Biochemist: The target is an XVIPCD domain-containing protein from Gammaproteobacteria.

Target sequence: MEAPATPPSSATAQQEPEAPPAPLLPTQPEHPDHALYQQVRTGVATLDAKHGRTFDEASERMTASLLVLAKDNDLDRVDHVLLSNATAGKPAGHTLFVVQGEPSDPAHQRAAMPTELAAQTSVEESMQQFDAVSREAHQRVIANQLEQQLEDQRVQQDIQIRAASMG

Starting minibinder: LTPEIREGNRAYRELQRAFVRALRSGRMTPAELYRKFSYLARRRLSETDYDRFIGVIRPTLARAA

Structural biologist: Nothing here was measured; all structures and effects on binding are a model's predictions.

Biochemist: The first trial changes the binder's Pro3 to Arg, in helix 1. What happens?

Structural biologist: Predicted affinity falls, and the binder adopts a different pose. Neither residue holds a steady contact with the target, so contacts don't explain it. The starting design remains the parent, the best so far.

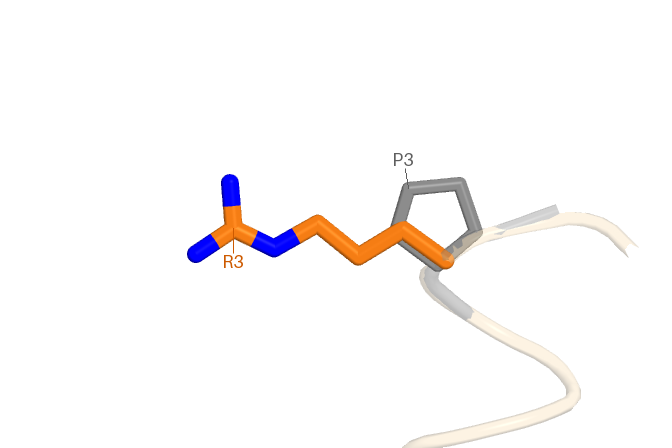
Pro3 to Arg, superimposed, with the old side chain gray and the new orange; target residues are blue in these close-ups, but none is near enough here. These views use one predicted model apiece and draw its polar contacts as dashes; only those that persist from model to model count as bonds in the text.

Biochemist: What about Asp49 to His, in helix 3?

Structural biologist: The variant is far less likely to bind, by the model. Asp49 forms a salt bridge with the target's Arg110, whereas with histidine the binder cannot be placed with confidence. Losing the negative charge beside that arginine may contribute.

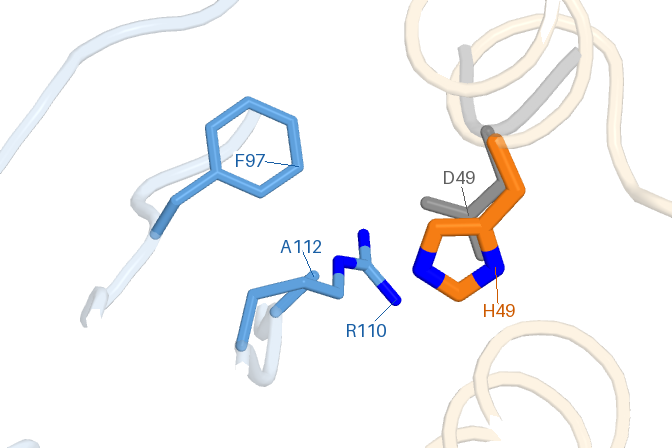
Asp49 to His, overlaid on the parent's pose, with target Phe97, Arg110 and Ala112.

Biochemist: And Leu1 to Ala, in the opening loop?

Structural biologist: That is predicted to impair binding. Leu1 nestles against the target's Val68, Leu69, Asp72 and Met113, and hydrogen-bonds through backbone to Gln129. Alanine keeps none of this, and the pose changes. A methyl group is probably too small for that largely hydrophobic patch.

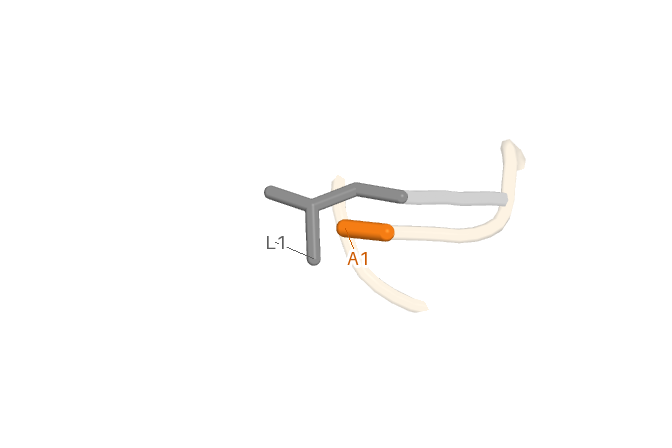
Leu1 to Ala, superimposed, with no target residue in range.

Biochemist: How does Glu47 to Tyr fare, in helix 3?

Structural biologist: Computed binding goes up, so this becomes the parent. Glutamate hydrogen-bonds to the target's Thr87 and Gly89 backbone, while tyrosine only grazes Thr87 and Ala88. The binder's Val56 gains contact with target His108, so any benefit may be indirect.

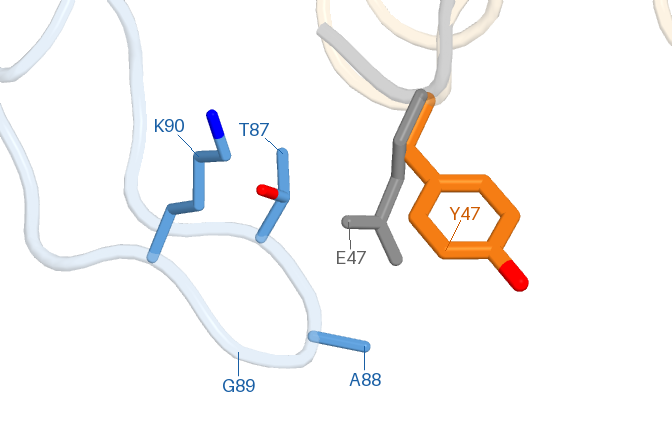
Glu47 to Tyr, with target Thr87, Ala88, Gly89 and Lys90.

Biochemist: Next door, Thr48 to Phe?

Structural biologist: It ranks lower. Threonine hydrogen-bonds to the target's His94 and touches Thr95. The ring lies against target Ser84, Thr87, Lys90 and His94, but gives up the hydrogen bond and Thr95. A small polar residue seems to fit better.

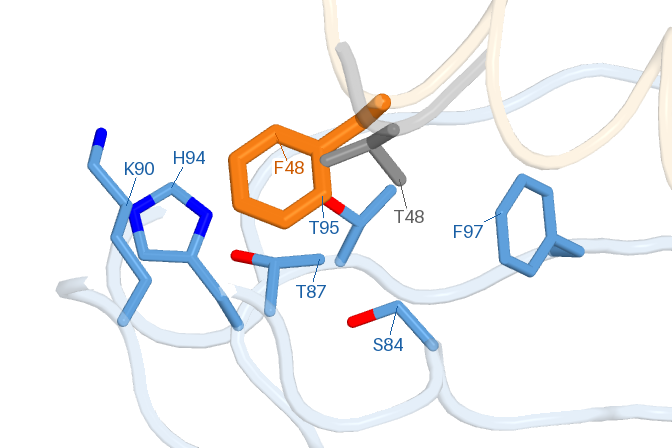
Thr48 to Phe, with target Ser84, Thr87, Lys90, His94 and Thr95.

Biochemist: What does Tyr12 to Trp do, in helix 1?

Structural biologist: Predicted affinity is about the same, and the parent stays. Either ring rests against the target's Arg110, as aromatic groups often do with arginine. Elsewhere, binder Tyr47 gains contact with target Thr87, and binder Asp51 loses its hydrogen bond to target Asn85.

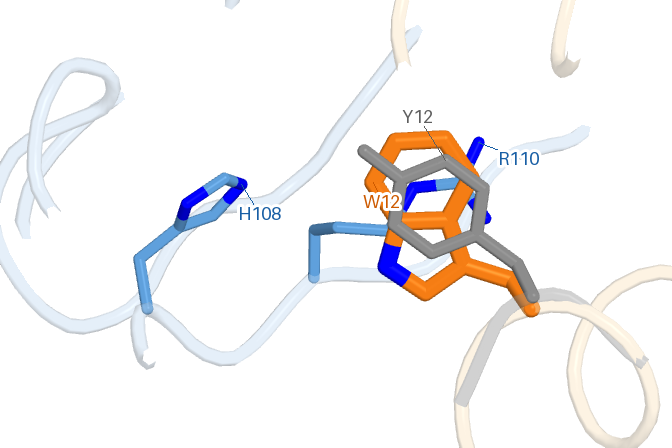
Tyr12 to Trp, with target His108 and Arg110.

Biochemist: And Asn9 to Phe, on the same helix?

Structural biologist: Computed binding drops sharply. Asn9 sits against the target's Asn73 and Ala111 and hydrogen-bonds to the backbone of Ala112, in a strand. Phenylalanine finds no steady contact, and the binder docks differently. That spot seems to need a compact hydrogen-bonding group.

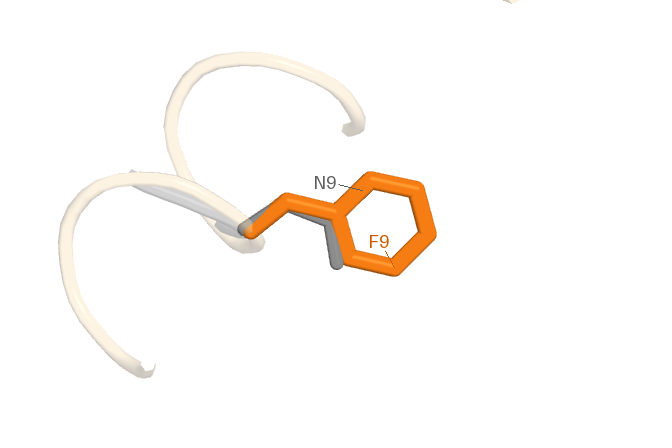
Asn9 to Phe, superimposed, with no target residue close enough to draw.

Biochemist: Further along helix 1, Gln16 to Trp?

Structural biologist: This ranks far lower. Like glutamine, tryptophan hydrogen-bonds to the backbone of the target's Pro106 and His108, and it adds packing against both. But although the binder's Leu23 now reaches Pro106, its Phe19, Val20 and Thr48 lose contacts with target Pro106, Ala107 and Thr95, respectively. The bulky ring may unseat its neighbours.

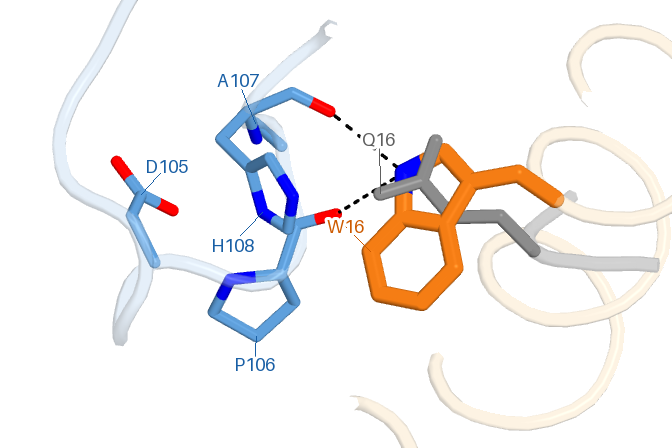
Gln16 to Trp, with target Asp105, Pro106, Ala107 and His108.

Biochemist: What comes of Asp51 to Tyr, in helix 3?

Structural biologist: It is predicted to impair binding severely. Aspartate hydrogen-bonds to the target's Asn85; tyrosine has no lasting partner. Binder Val20 and Thr48 also come away from target Pro106 and Thr95. The Asn85 bond disappeared harmlessly with Trp12, so poor accommodation of the ring is the likelier cause.

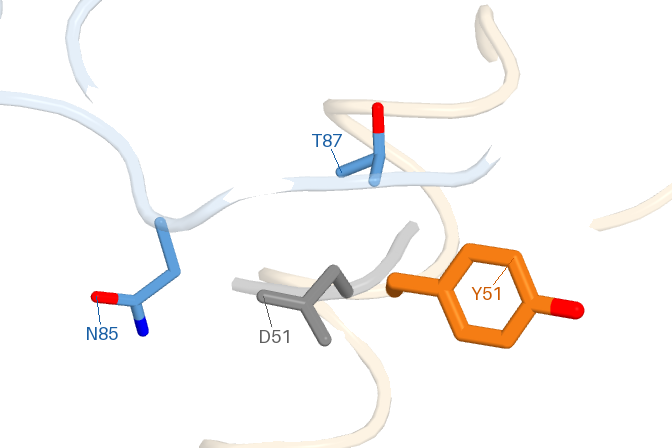
Asp51 to Tyr, with target Asn85 and Thr87.

Biochemist: How about Asn9 to Leu?

Structural biologist: Predicted affinity falls steeply. The pose changes, and the contacts with target Asn73, Ala111 and Ala112 give way to a faint brush with Gln157. Leucine is close to asparagine in size, which suggests the amide itself matters.

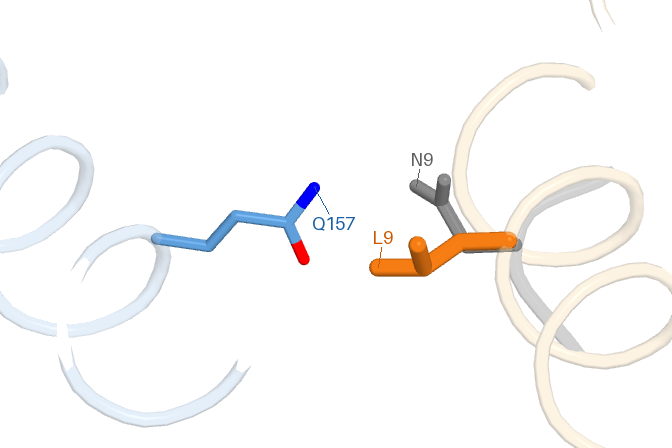
Asn9 to Leu, superimposed, with target Gln157.

Biochemist: And Arg52 to Pro, within helix 3?

Structural biologist: The variant is more likely to bind, by the model, and becomes the parent. Both residues touch the target's Phe97, but arginine puts a positive charge near target Arg110. Relieving that repulsion plausibly outweighs proline's usual cost in a helix. Binder Tyr47 and Arg63 also gain contacts with target Lys90 and Ser104, while Thr48 and Asp51 lose theirs with Thr95 and Asn85.

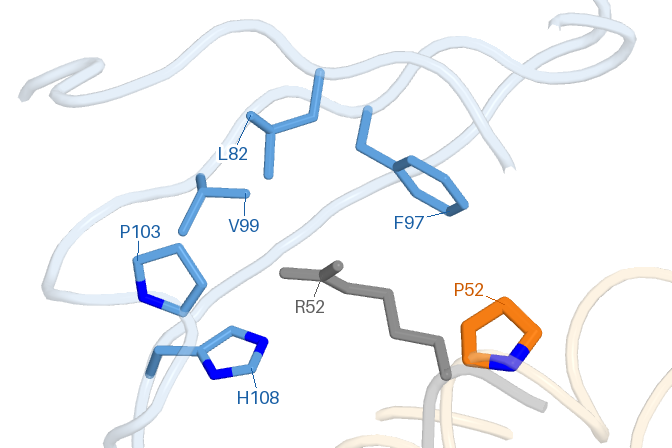
Arg52 to Pro, with target Leu82, Phe97, Val99, Pro103 and His108.

Biochemist: What if Tyr47 goes back to Glu?

Structural biologist: Computed binding hardly moves, so tyrosine stays. In this parent it touches the target's Lys90 and hydrogen-bonds to the Ala88 backbone; glutamate bonds to Thr87 and the Gly89 backbone instead. Tyrosine's earlier advantage apparently depends on the surrounding sequence.

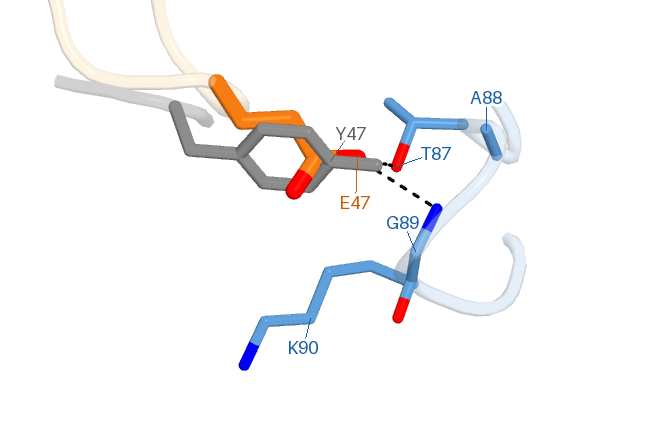
Tyr47 to Glu, with target Thr87, Ala88, Gly89 and Lys90.

Biochemist: What about Asp49 to Glu?

Structural biologist: The design ranks lower. The charge is kept, yet the salt bridge to target Arg110 disappears. Binder Asn9 also loses its hydrogen bond to Arg110, and Phe19 and Val20 leave target Pro106. Taken with histidine, this suggests that both charge and length count here.

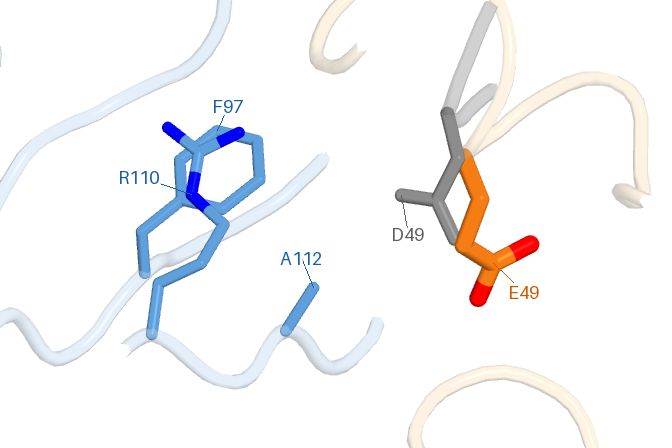
Asp49 to Glu, with target Phe97, Arg110 and Ala112.

Biochemist: And Asn9 to Pro?

Structural biologist: By the model, binding becomes much less likely, and no reliable pose emerges. In this parent, Asn9 hydrogen-bonds to both target Arg110 and the Ala112 backbone. Like phenylalanine and leucine, proline has no side chain group to do that, and it may also distort helix 1.

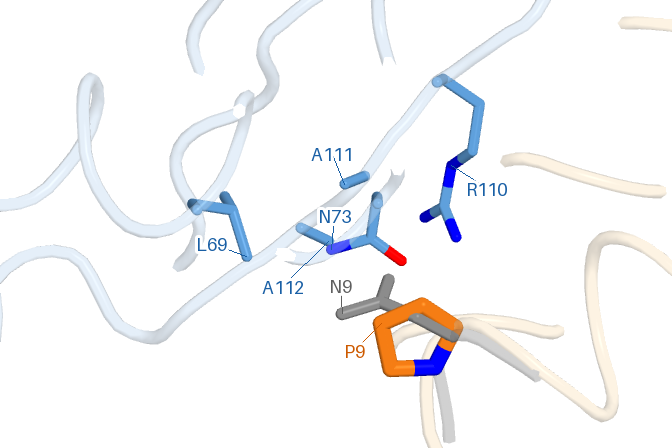
Asn9 to Pro, overlaid on the parent's pose, with target Asn73, Arg110, Ala111 and Ala112.

Biochemist: How does Tyr12 to Phe compare?

Structural biologist: It ranks about level, and the parent is kept. The ring still lies against target Arg110, so the hydroxyl looks dispensable. Binder Asn9 and Asp49 lose their bonds to Arg110, and Tyr47 leaves target Lys90, which cautions against explaining the Asp49 results by the salt bridge alone.

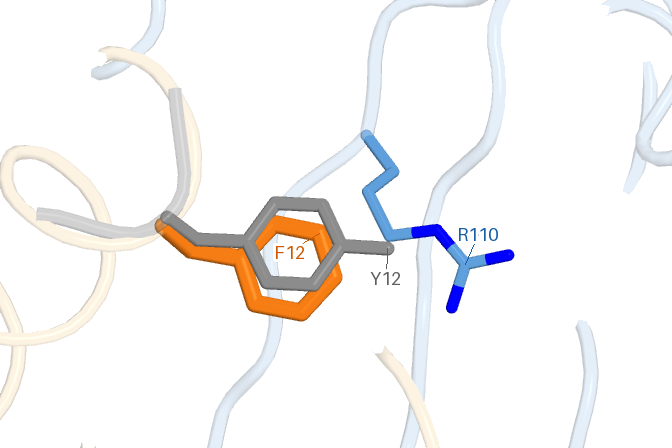
Tyr12 to Phe, with target Arg110.

Biochemist: Near the start of helix 1, Ile5 to Tyr?

Structural biologist: Computed binding goes down. Isoleucine touches the target's Pro114, and tyrosine keeps that contact while reaching Leu117. The contacts alone don't account for the decline.

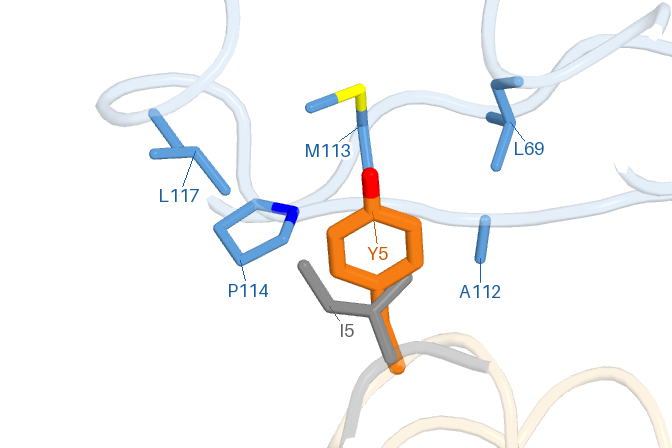
Ile5 to Tyr, with target Met113, Pro114 and Leu117.

Biochemist: What happens with Pro52 to Tyr?

Structural biologist: That is predicted to improve binding, and it is carried forward. Proline touches only the target's Phe97; tyrosine packs against Phe97, His108 and Arg110 and hydrogen-bonds to His108. It seems to fill the site without restoring arginine's repulsion, and it may suit the helix better. Binder Thr48 and Asp51 regain target Thr95 and Asn85, though Tyr47 loses Lys90.

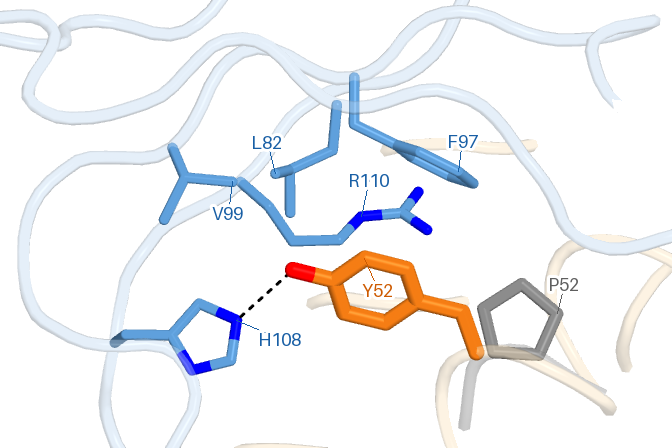
Pro52 to Tyr, with target Phe97, His108 and Arg110.

Biochemist: And Gln16 to Ala?

Structural biologist: Predicted affinity is essentially unchanged, so the parent stands. Alanine gives up the hydrogen bonds to the backbone of target Pro106 and His108 at no apparent cost. That supports bulk as the problem with tryptophan.

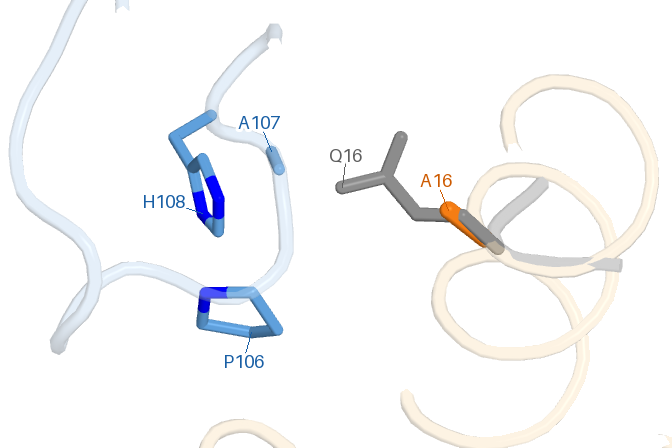
Gln16 to Ala, with target Pro106, Ala107 and His108.

Biochemist: What about Arg63 to Gly, late in helix 3?

Structural biologist: Computed binding holds steady, and the substitution is not kept. The hydrogen bond to the target's Ser104 backbone goes, as does binder Val20's contact with target Pro106. Neither appears essential.

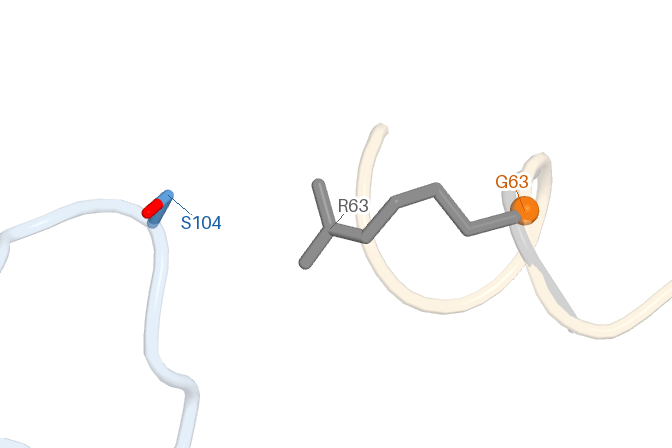
Arg63 to Gly, with target Ser104.

Biochemist: Which design comes out best overall?

Structural biologist: The one carrying Glu47 to Tyr and Arg52 to Tyr, the latter reached by way of proline. It ranks far higher than the start, and its interface is predicted with confidence.

Final sequence: LTPEIREGNRAYRELQRAFVRALRSGRMTPAELYRKFSYLARRRLSYTDYDYFIGVIRPTLARAA

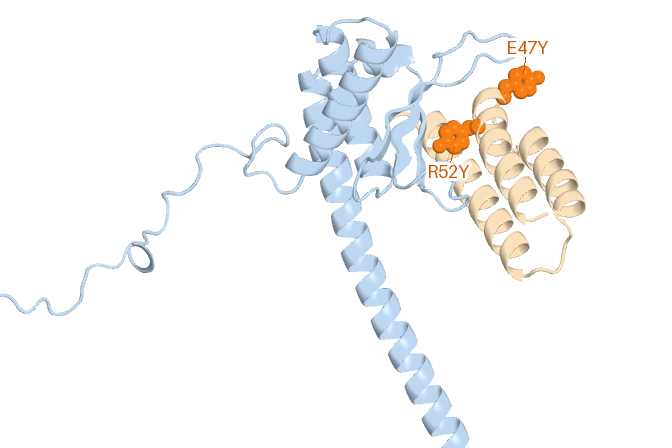
The final complex, with the target pale blue, the binder pale orange and the side chains that differ from the start as orange spheres.

Biochemist: So what does this target want from a binder?

Structural biologist: The predictions favor a close fit around the target's Arg110 and its strand. On the binder, that means asparagine at 9 to bond with the Ala112 backbone, a short acidic aspartate at 49, and an aromatic ring at 12, where all three tried are comparable. At 52 they favor tyrosine, lying against target Phe97, His108 and Arg110.

Around that core, they favor leucine at 1 for the hydrophobic patch, proline at 3, isoleucine at 5, and small polar residues at 48 and 51. Binder Arg6 pairs with target Asp72 and Glu136, and Phe19, Val20, Val56 and Thr60 gather around target Pro106, though no trial varies these five. Position 47 takes tyrosine or glutamate, and the hydrogen bonds from 16 and 63 look optional.

By the model, the things to avoid are a positive charge at 52, replacing Asn9 or Asp49, trimming Leu1, and large rings at 5, 16, 48 or 51, even where they add contacts.